The target is a DUF1566 domain-containing protein from Dulem virus 29, possibly a single domain of it: MKLTWIENKGVLIEIDGEIPHKFIVFKRDIEEKKDWWDGKKACEDIFCRMTTSQELSIIYENKEEINKLMTENGGEPLKEDFYWSSSEYSYNSAWSQSFSNGSIYRSYGKSDGNYVRPVLAF

The starting binder is an antibody Fv, with each chain numbered sequentially: VH: EVQLVESGGGLVQPGGSLRLSCAASGFTISSYEMHWVRQAPGKGLEWVAYIYVPILLTSYADSVKGRFTISADTSKNTAYLQMNSLRAEDTAVYYCARDPDEPTDEFILDYWGQGTLVTVSS VL: DIQMTQSPSSLSASVGDRVTITCRASQSINDALAWYQQKPGKAPKLLIYSASTLQSGVPSRFSGSRSGTDFTLTISSLQPEDFATYYCQQALALPLTFGQGTKVEIK

Co-folded model of the target and the binder:
Amino acid sequence: MKLTWIENKGVLIEIDGEIPHKFIVFKRDIEEKKDWWDGKKACEDIFCRMTTSQELSIIYENKEEINKLMTENGGEPLKEDFYWSSSEYSYNSAWSQSFSNGSIYRSYGKSDGNYVRPVLAF
Amino acid sequence: EVQLVESGGGLVQPGGSLRLSCAASGFTISSYEMHWVRQAPGKGLEWVAYIYVPILLTSYADSVKGRFTISADTSKNTAYLQMNSLRAEDTAVYYCARDPDEPTDEFILDYWGQGTLVTVSS
Amino acid sequence: DIQMTQSPSSLSASVGDRVTITCRASQSINDALAWYQQKPGKAPKLLIYSASTLQSGVPSRFSGSRSGTDFTLTISSLQPEDFATYYCQQALALPLTFGQGTKVEIK
């Protein structure tokens, strides 16, 4: 796994494997806690998307280095709070993860507010 | 009748590998969430791994991350736990358990297998 | 991780006794708590979910309750088949976490 700052975008994560996967953790959060639908739309409005739950877990596991790169390069560190994923559990709930302790919730109510860190897809 | 049957346990040396199987009957694992939970001799229960089969979403306890992999083969109605880089502290009875979507959104384990013993010793 | 602190670790009781076992969550988990019974050499069995809802087929002498982050399993009149080890489990978030267990022994 390789982490690289990309000027004006954020932290590129490259995952080696049979099928390489890569995505850019955007340099900042969507500006307020959003319900799930507004968060999804806000990402789309800036030509990004929400993370999947698996991507969110990868970001959490590498939070310290990502935040170091963000701080060093003028990006916004990930907060010690809940973040939305695009992974739905039901019509009214989706997966979310606490970045304070890493706990993963499968049935977080979509009408509640969480932070959103957009990712750039390739 | 819902049944879960674990197999594949045995004696293995530290650093070795084992693959556990959880054969399900009475329900289709493609529609359910599955967990592995272990219990060291004379000790309490420890959650190990989770898979949400419909989208292949996985999660692991910190103690096994990077060493264990949960998977499912829907054509065989079977979940698996691939255990690599085994350590003495992995010695336990390993249970697979079913997590239903009803009647609650909470993570509950309504059916358990009989367990399979894994012993990691020189 | 959400930690579950279960007490007591063991207790001795006679048939007919009222038995109370407690769990405390390290943070709010709402009603997302399950109780399991495990007999020697057997897999755990779900007794109660959502703090107070009995699983189908579980005798009515078992009950669960919540006060804030404190949860209680009560057996109103202990029967011979109830001598076992009991575990609580927070059911809100991964990783799932269990209490340390309470062994209920014959006096």
């Amino acid at each position: 796994m390789k982490l690289t700052w990309i000027e004006n975008k954020g932290v590129l994560i490259e995952i080696d494997g049979e099928i390489p996967h890569k995505f850019i953790v955007f340099k900042r959060d969507i500006e307020e806690k959003k319900d799930w639908w507004d968060g999804k739309k806000a990402c789309e409005d800036i030509f990004c998307r929400m993370t999947t739950s698996q991507e969110l877990s990868i970001i959490y596991e590498n939070k310290e280095e990502i935040n170091k790169l963000m701080t060093e390069n003028g990006g916004e560190p990930l907060k010690e709070d809940f973040y939305w994923s695009s992974s739905e559990y039901s019509y009214n709930s989706a997966w979310s993860q606490s970045f304070s302790n890493g706990s993963i919730y499968r049935s977080y109510g979509k009408s509640d507010g969480n932070y959103v860190r957009p990712v750039l897809a390739f | 009748e819902v049944q879960l049957v674990e197999s594949g346990g045995g004696l293995v040396q530290p650093g070795g590998s084992l693959r556990l199987s959880c054969a399900a009957s009475g329900f289709t694992i493609s529609s359910y969430e599955m967990h592995w939970v272990r219990q060291a001799p004379g000790k309490g229960l420890e959650w190990v791994a989770y898979i949400y089969v419909p989208i292949l979403l996985t999660s692991y306890a910190d103690s096994v991350k990077g060493r264990f992999t949960i998977s499912a083969d829907t054509s065989k109605n079977t979940a698996y736990l691939q255990m690599n880089s085994l350590r003495a502290e992995d010695t336990a009875v390993y249970y697979c358990a079913r997590d239903p979507d009803e009647p609650t959104d909470e993570f509950i384990l309504d059916y358990w297998g009989q367990g399979t013993l894994v012993t990691v010793s020189s | 991780d959400i930690q579950m602190t279960q007490s007591p670790s063991s207790l001795s009781a006679s048939v007919g006794d009222r038995v109370t076992i407690t769990c405390r969550a390290s943070q709010s988990i709402n009603d997302a708590l399950a109780w399991y019974q495990q007999k020697p050499g057997k897999a755990p069995k779900l007794l109660i979910y959502s703090a107070s809802t009995l699983q189908s087929g579980v005798p009515s002498r078992f009950s669960g309750s919540r006060s804030g982050t404190d949860f209680t399993l009560t057996i109103s009149s202990l029967q011979p088949e109830d001598f076992a080890t009991y575990y609580c489990q927070q059911a809100l978030a991964l990783p799932l976490t269990f209490g340390q267990g309470t062994k209920v022994e014959i006096k």

The target site spans helical residues Ser53, Gln54, Ser57 and Glu61, a strand from Gly102 to Tyr105, and loop residues Ser87, Tyr89, Ser90, Trp95, Asn101, Arg106 and Ser107. Every structure and binding outcome here comes from prediction, and none has been measured. The starting design, which cannot be placed reliably on the target, is the first running best.

## Trial 1: Heavy 33 and 99

What does heavy E33R + D99G do, taking an acid from both CDR-H1 and CDR-H3?

Predicted binding is weaker. Together the substitutions make the binder more positive, and glycine loosens the backbone. Neither design docks convincingly, so contacts cannot explain the loss or divide it between the two. The starting design stays.

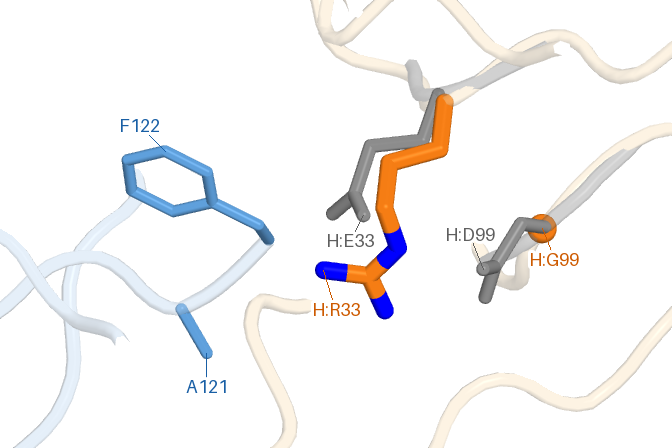
Heavy E33R + D99G near target Ala121 and Phe122, with the old binder laid onto the new pose, old side chains gray, new ones orange and target residues blue. Dashes in these pictures mark polar contacts in a single prediction; the text counts only contacts that most of the models share.

## Trial 2: Light 94

How does light L94W, in CDR-L3, fare?

The variant is expected to be a weaker binder and is dropped. Tryptophan is bulkier and more rigid than leucine and may be harder to accommodate, but the pose is too uncertain before and after to tell.

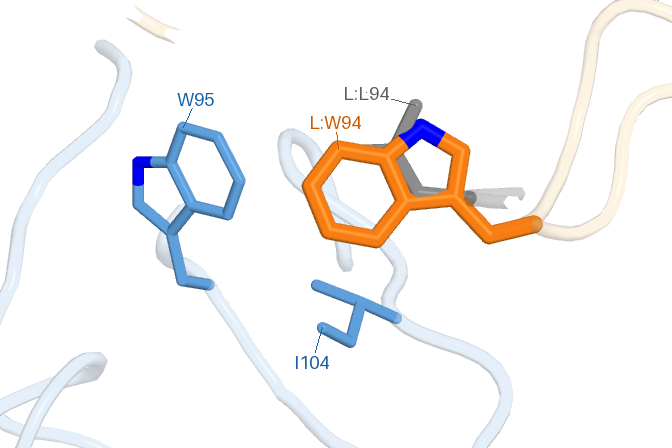
Light L94W with target Trp95 and Ile104.

## Trial 3: Light 93

What follows from light A93S, one position earlier in that loop?

Predicted binding is about the same. Serine adds only a hydroxyl, and the binder still has no settled position that would reveal a partner for it. Alanine stays.

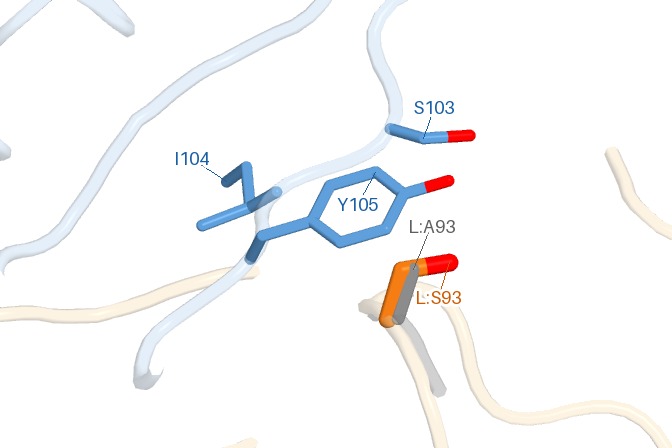
Light A93S with target Ser103, Ile104 and Tyr105.

## Trial 4: Heavy 52 and 105

What is the effect of heavy Y52L + D105Y?

The pair is inferior by the score and is discarded. CDR-H2 loses an aromatic ring, while CDR-H3 gains one in place of an acid. With neither design reliably placed, the cause remains open.

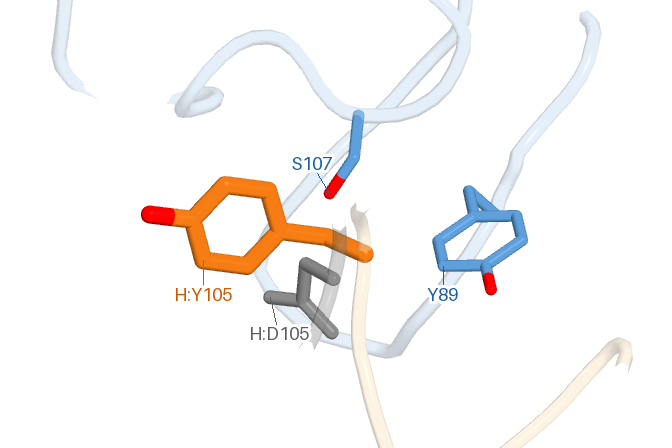
Heavy D105Y with target Tyr89 and Ser107.

## Trial 5: Heavy 33

What happens when heavy E33L makes this CDR-H1 position hydrophobic?

Predicted binding is essentially unchanged. Glu33 has no dependable placement in the starting design, whereas Leu33 rests against target Trp95 and Arg106. Leucine can suit both an indole ring and the hydrocarbon stem of arginine, but these contacts bring no clear advantage, and the running best stands.

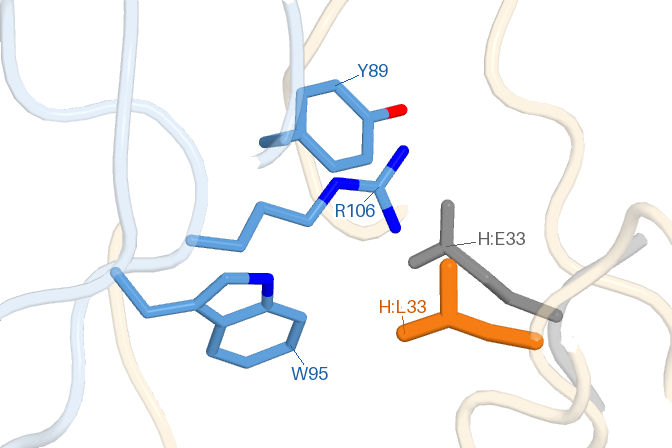
Heavy E33L with target Tyr89, Trp95 and Arg106.

## Trial 6: Light 93

How does the longer side chain of light A93M compare with alanine?

It is predicted to weaken binding and is not kept. Since serine is tolerated here and methionine fares worse, space may be limited. That is only an inference, as neither pose is trustworthy.

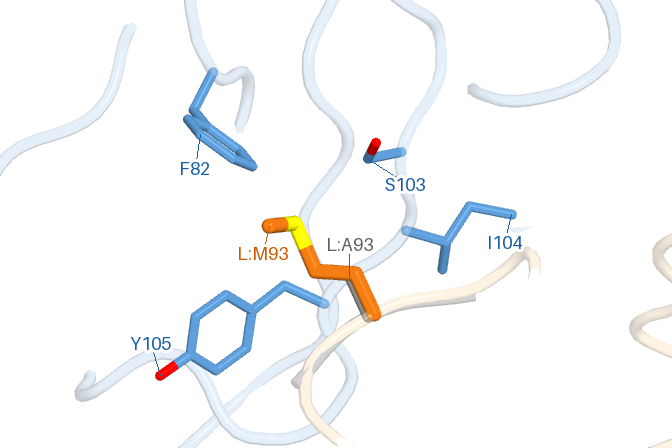
Light A93M with target Phe82, Ser103, Ile104 and Tyr105.

## Trial 7: Heavy 52

What does heavy Y52F change by removing a hydroxyl from CDR-H2?

The prediction hardly moves. The ring survives and the docking remains uncertain, suggesting that the hydroxyl matters little at this stage. Tyrosine stays.

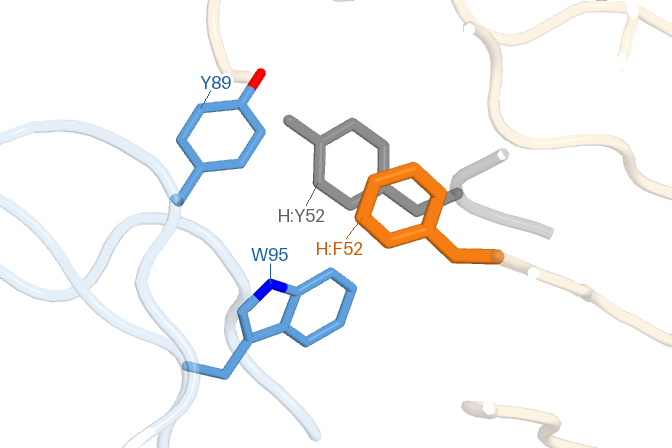
Heavy Y52F with target Tyr89 and Trp95.

## Trial 8: Heavy 101 and light 92

Where does heavy D101S + light L92Y leave the design?

The result is a predicted loss. CDR-H3 gives up a negative charge and CDR-L3 takes on an aromatic ring, but there are no reliable contacts to implicate either. The starting design remains the running best.

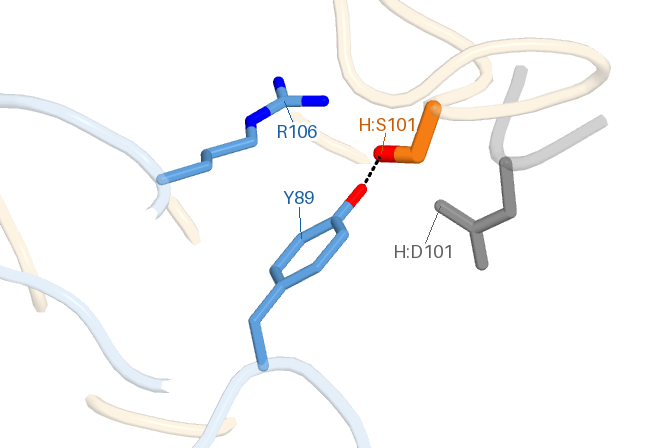
Heavy D101S with target Tyr89 and Arg106.

## Trial 9: Heavy 103 and 107

What comes of heavy P103E + F107Q, both in CDR-H3?

The variant is expected to be a stronger binder and becomes the running best. The previously unplaced binder now has a defined pose, in which Gln107 lies against target Arg106 and Glu103 makes no consistent contact. Heavy Asp99 also forms a salt bridge with Arg106. Removing proline may let the loop adopt a more suitable shape, though the two substitutions are not tested separately.

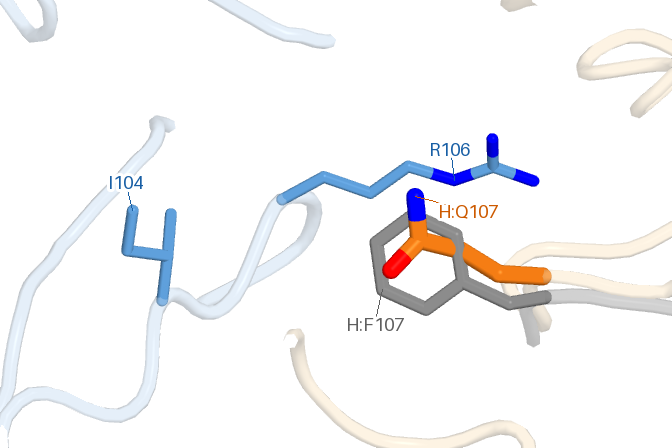
Heavy F107Q with target Ile104 and Arg106.

## Trial 10: Heavy 99 and 105

How does heavy D99E + D105P fare on this new background?

Predicted binding is weaker, and the pair is set aside. Glu99 keeps the salt bridge to target Arg106. Pro105, like the aspartate before it, makes a backbone hydrogen bond to Arg106 and touches Ser107.

Elsewhere, heavy Thr58 gains a hydrogen bond to target Gln54, heavy Glu102 gains a backbone hydrogen bond to Tyr89, and light Leu94 meets Trp95. Heavy Glu33 loses its packing with Trp95 and Arg106, and heavy Ile55 leaves Ser87. This exchange does not clearly explain the loss; proline's rigidity or the missing charge might contribute.

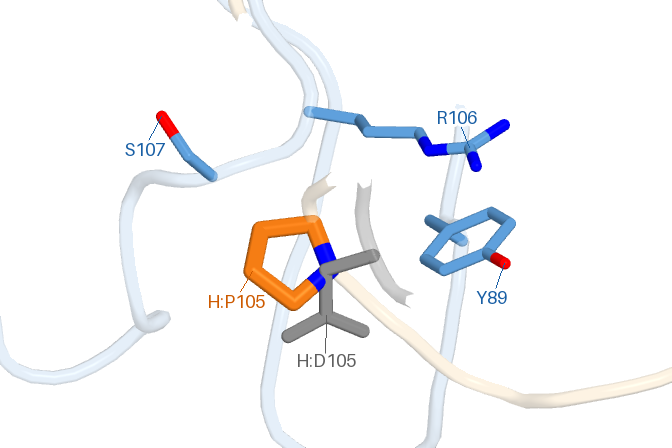
Heavy D105P with target Tyr89, Arg106 and Ser107.

## Trial 11: Heavy 99 and 107

What about heavy D99E + Q107F, which restores the original phenylalanine?

This is a predicted gain, and both substitutions carry forward. Glu99 preserves the salt bridge to target Arg106. Where Gln107 touches only Arg106, Phe107 also reaches Trp95, plausibly because an aromatic ring suits both neighbours.

Heavy Glu33 and Tyr52 now contact target Tyr89, the former with a hydrogen bond. The same Glu33 and Ile55 contacts vanish as in trial 10, so their loss alone does not decide the outcome. Since the two trials share D99E, the difference lies in Pro105, Phe107 or both. The return of phenylalanine also suggests that glutamine is not essential to the gain in trial 9.

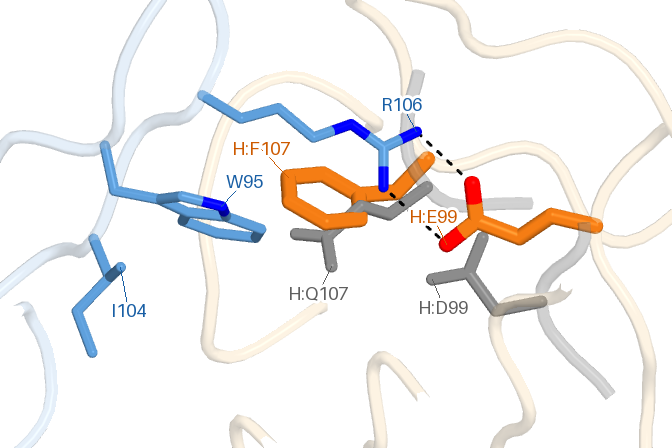
Heavy Q107F + D99E with target Trp95, Ile104 and Arg106.

## Trial 12: Heavy 53

What does heavy V53P do in CDR-H2?

It is predicted to strengthen binding and joins the running best. Neither valine nor proline keeps contact with the target, so the effect is probably indirect, perhaps through a restrained loop backbone. Nearby heavy Ile55 now meets target Trp95, while heavy Leu57 and light Leu94 reach Ile104. Heavy Glu33 and Tyr52 give up their contacts with Tyr89, an apparently worthwhile trade for more hydrophobic packing.

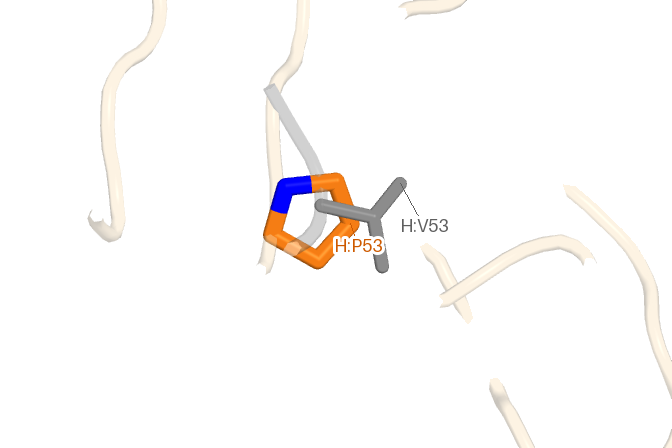
Heavy V53P, with the old binder laid onto the new pose and no target residue close enough to draw.

## Trial 13: Heavy 33

What does heavy E33R do on its own?

The variant is expected to be a far weaker binder. In the running best, Glu33 forms a salt bridge with target Arg106; with arginine there, the binder no longer docks convincingly. Charge repulsion is a likely cause, consistent with the loss in trial 1 and with neutral leucine being tolerated in trial 5. Glutamate stays.

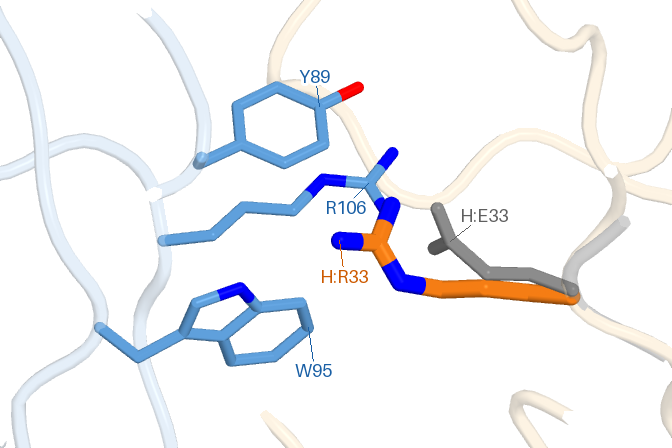
Heavy E33R with target Tyr89, Trp95 and Arg106, the variant laid onto the earlier design's pose.

## Trial 14: Light 91

What follows when light A91G removes a methyl group from CDR-L3?

The variant is superior by the score and is kept. Neither residue engages the target consistently, but heavy Thr104 gains a hydrogen bond to target Arg106. Extra room or flexibility may let the neighbouring loops settle, though the contacts do not show how.

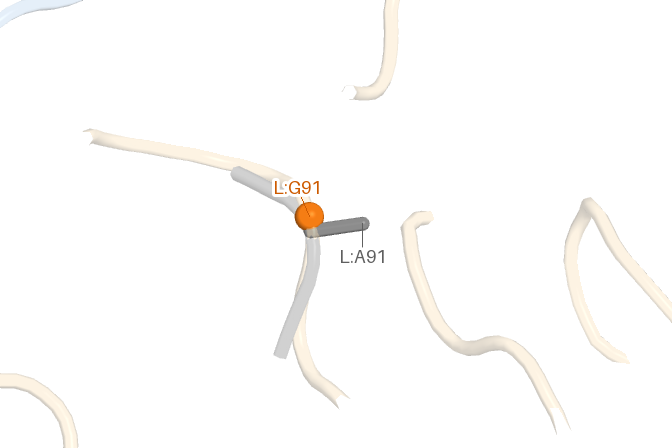
Light A91G, with no target residue close enough to draw.

## What the predictions favor

The best design comes from trial 14 and carries heavy V53P + D99E + P103E and light A91G. It has a confidently modelled interface and is predicted to bind far more strongly than the start: VH: EVQLVESGGGLVQPGGSLRLSCAASGFTISSYEMHWVRQAPGKGLEWVAYIYPPILLTSYADSVKGRFTISADTSKNTAYLQMNSLRAEDTAVYYCAREPDEETDEFILDYWGQGTLVTVSS VL: DIQMTQSPSSLSASVGDRVTITCRASQSINDALAWYQQKPGKAPKLLIYSASTLQSGVPSRFSGSRSGTDFTLTISSLQPEDFATYYCQQGLALPLTFGQGTKVEIK

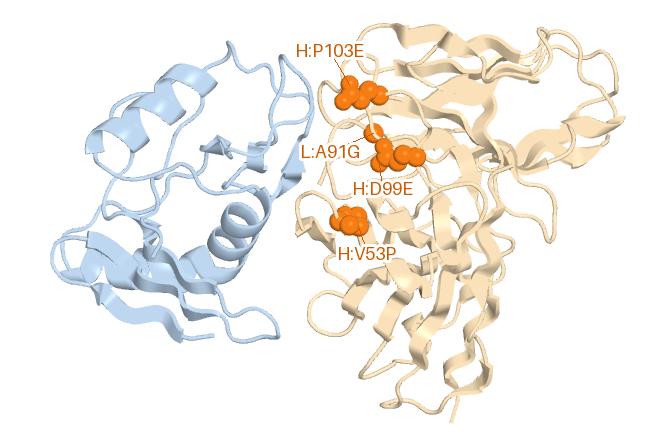
The final complex, with the target pale blue, the binder pale orange and side chains that differ from the start as orange spheres.

Above all, the predictions favor surrounding target Arg106 with acids and hydrogen-bond partners. Heavy Glu33 and Glu99 supply salt bridges, and heavy Thr104, Asp105 and Glu106 add backbone hydrogen bonds. An aromatic ring at heavy 107 contacts both Arg106 and Trp95.

Target Trp95 and Ile104 suit hydrophobic partners: heavy Tyr50, Ile55 and Leu57 for the first, and heavy Leu57 and light Leu94 for the second. Light Leu94 also pairs backbone to backbone with Ile104, while light Leu92 and Ala93 lie against Tyr105. Around the edges, heavy Glu103 and Thr104 engage Tyr89, heavy Leu56 touches Gln54, and framework heavy Lys65 forms a salt bridge with Glu61. Away from direct contact, the models prefer proline at heavy 53 and glycine at light 91.

The clearest thing to avoid is arginine at heavy 33, facing target Arg106. More tentatively, the predictions disfavor added bulk at light 93 and 94, and replacing heavy Asp105, which is tested only alongside other substitutions.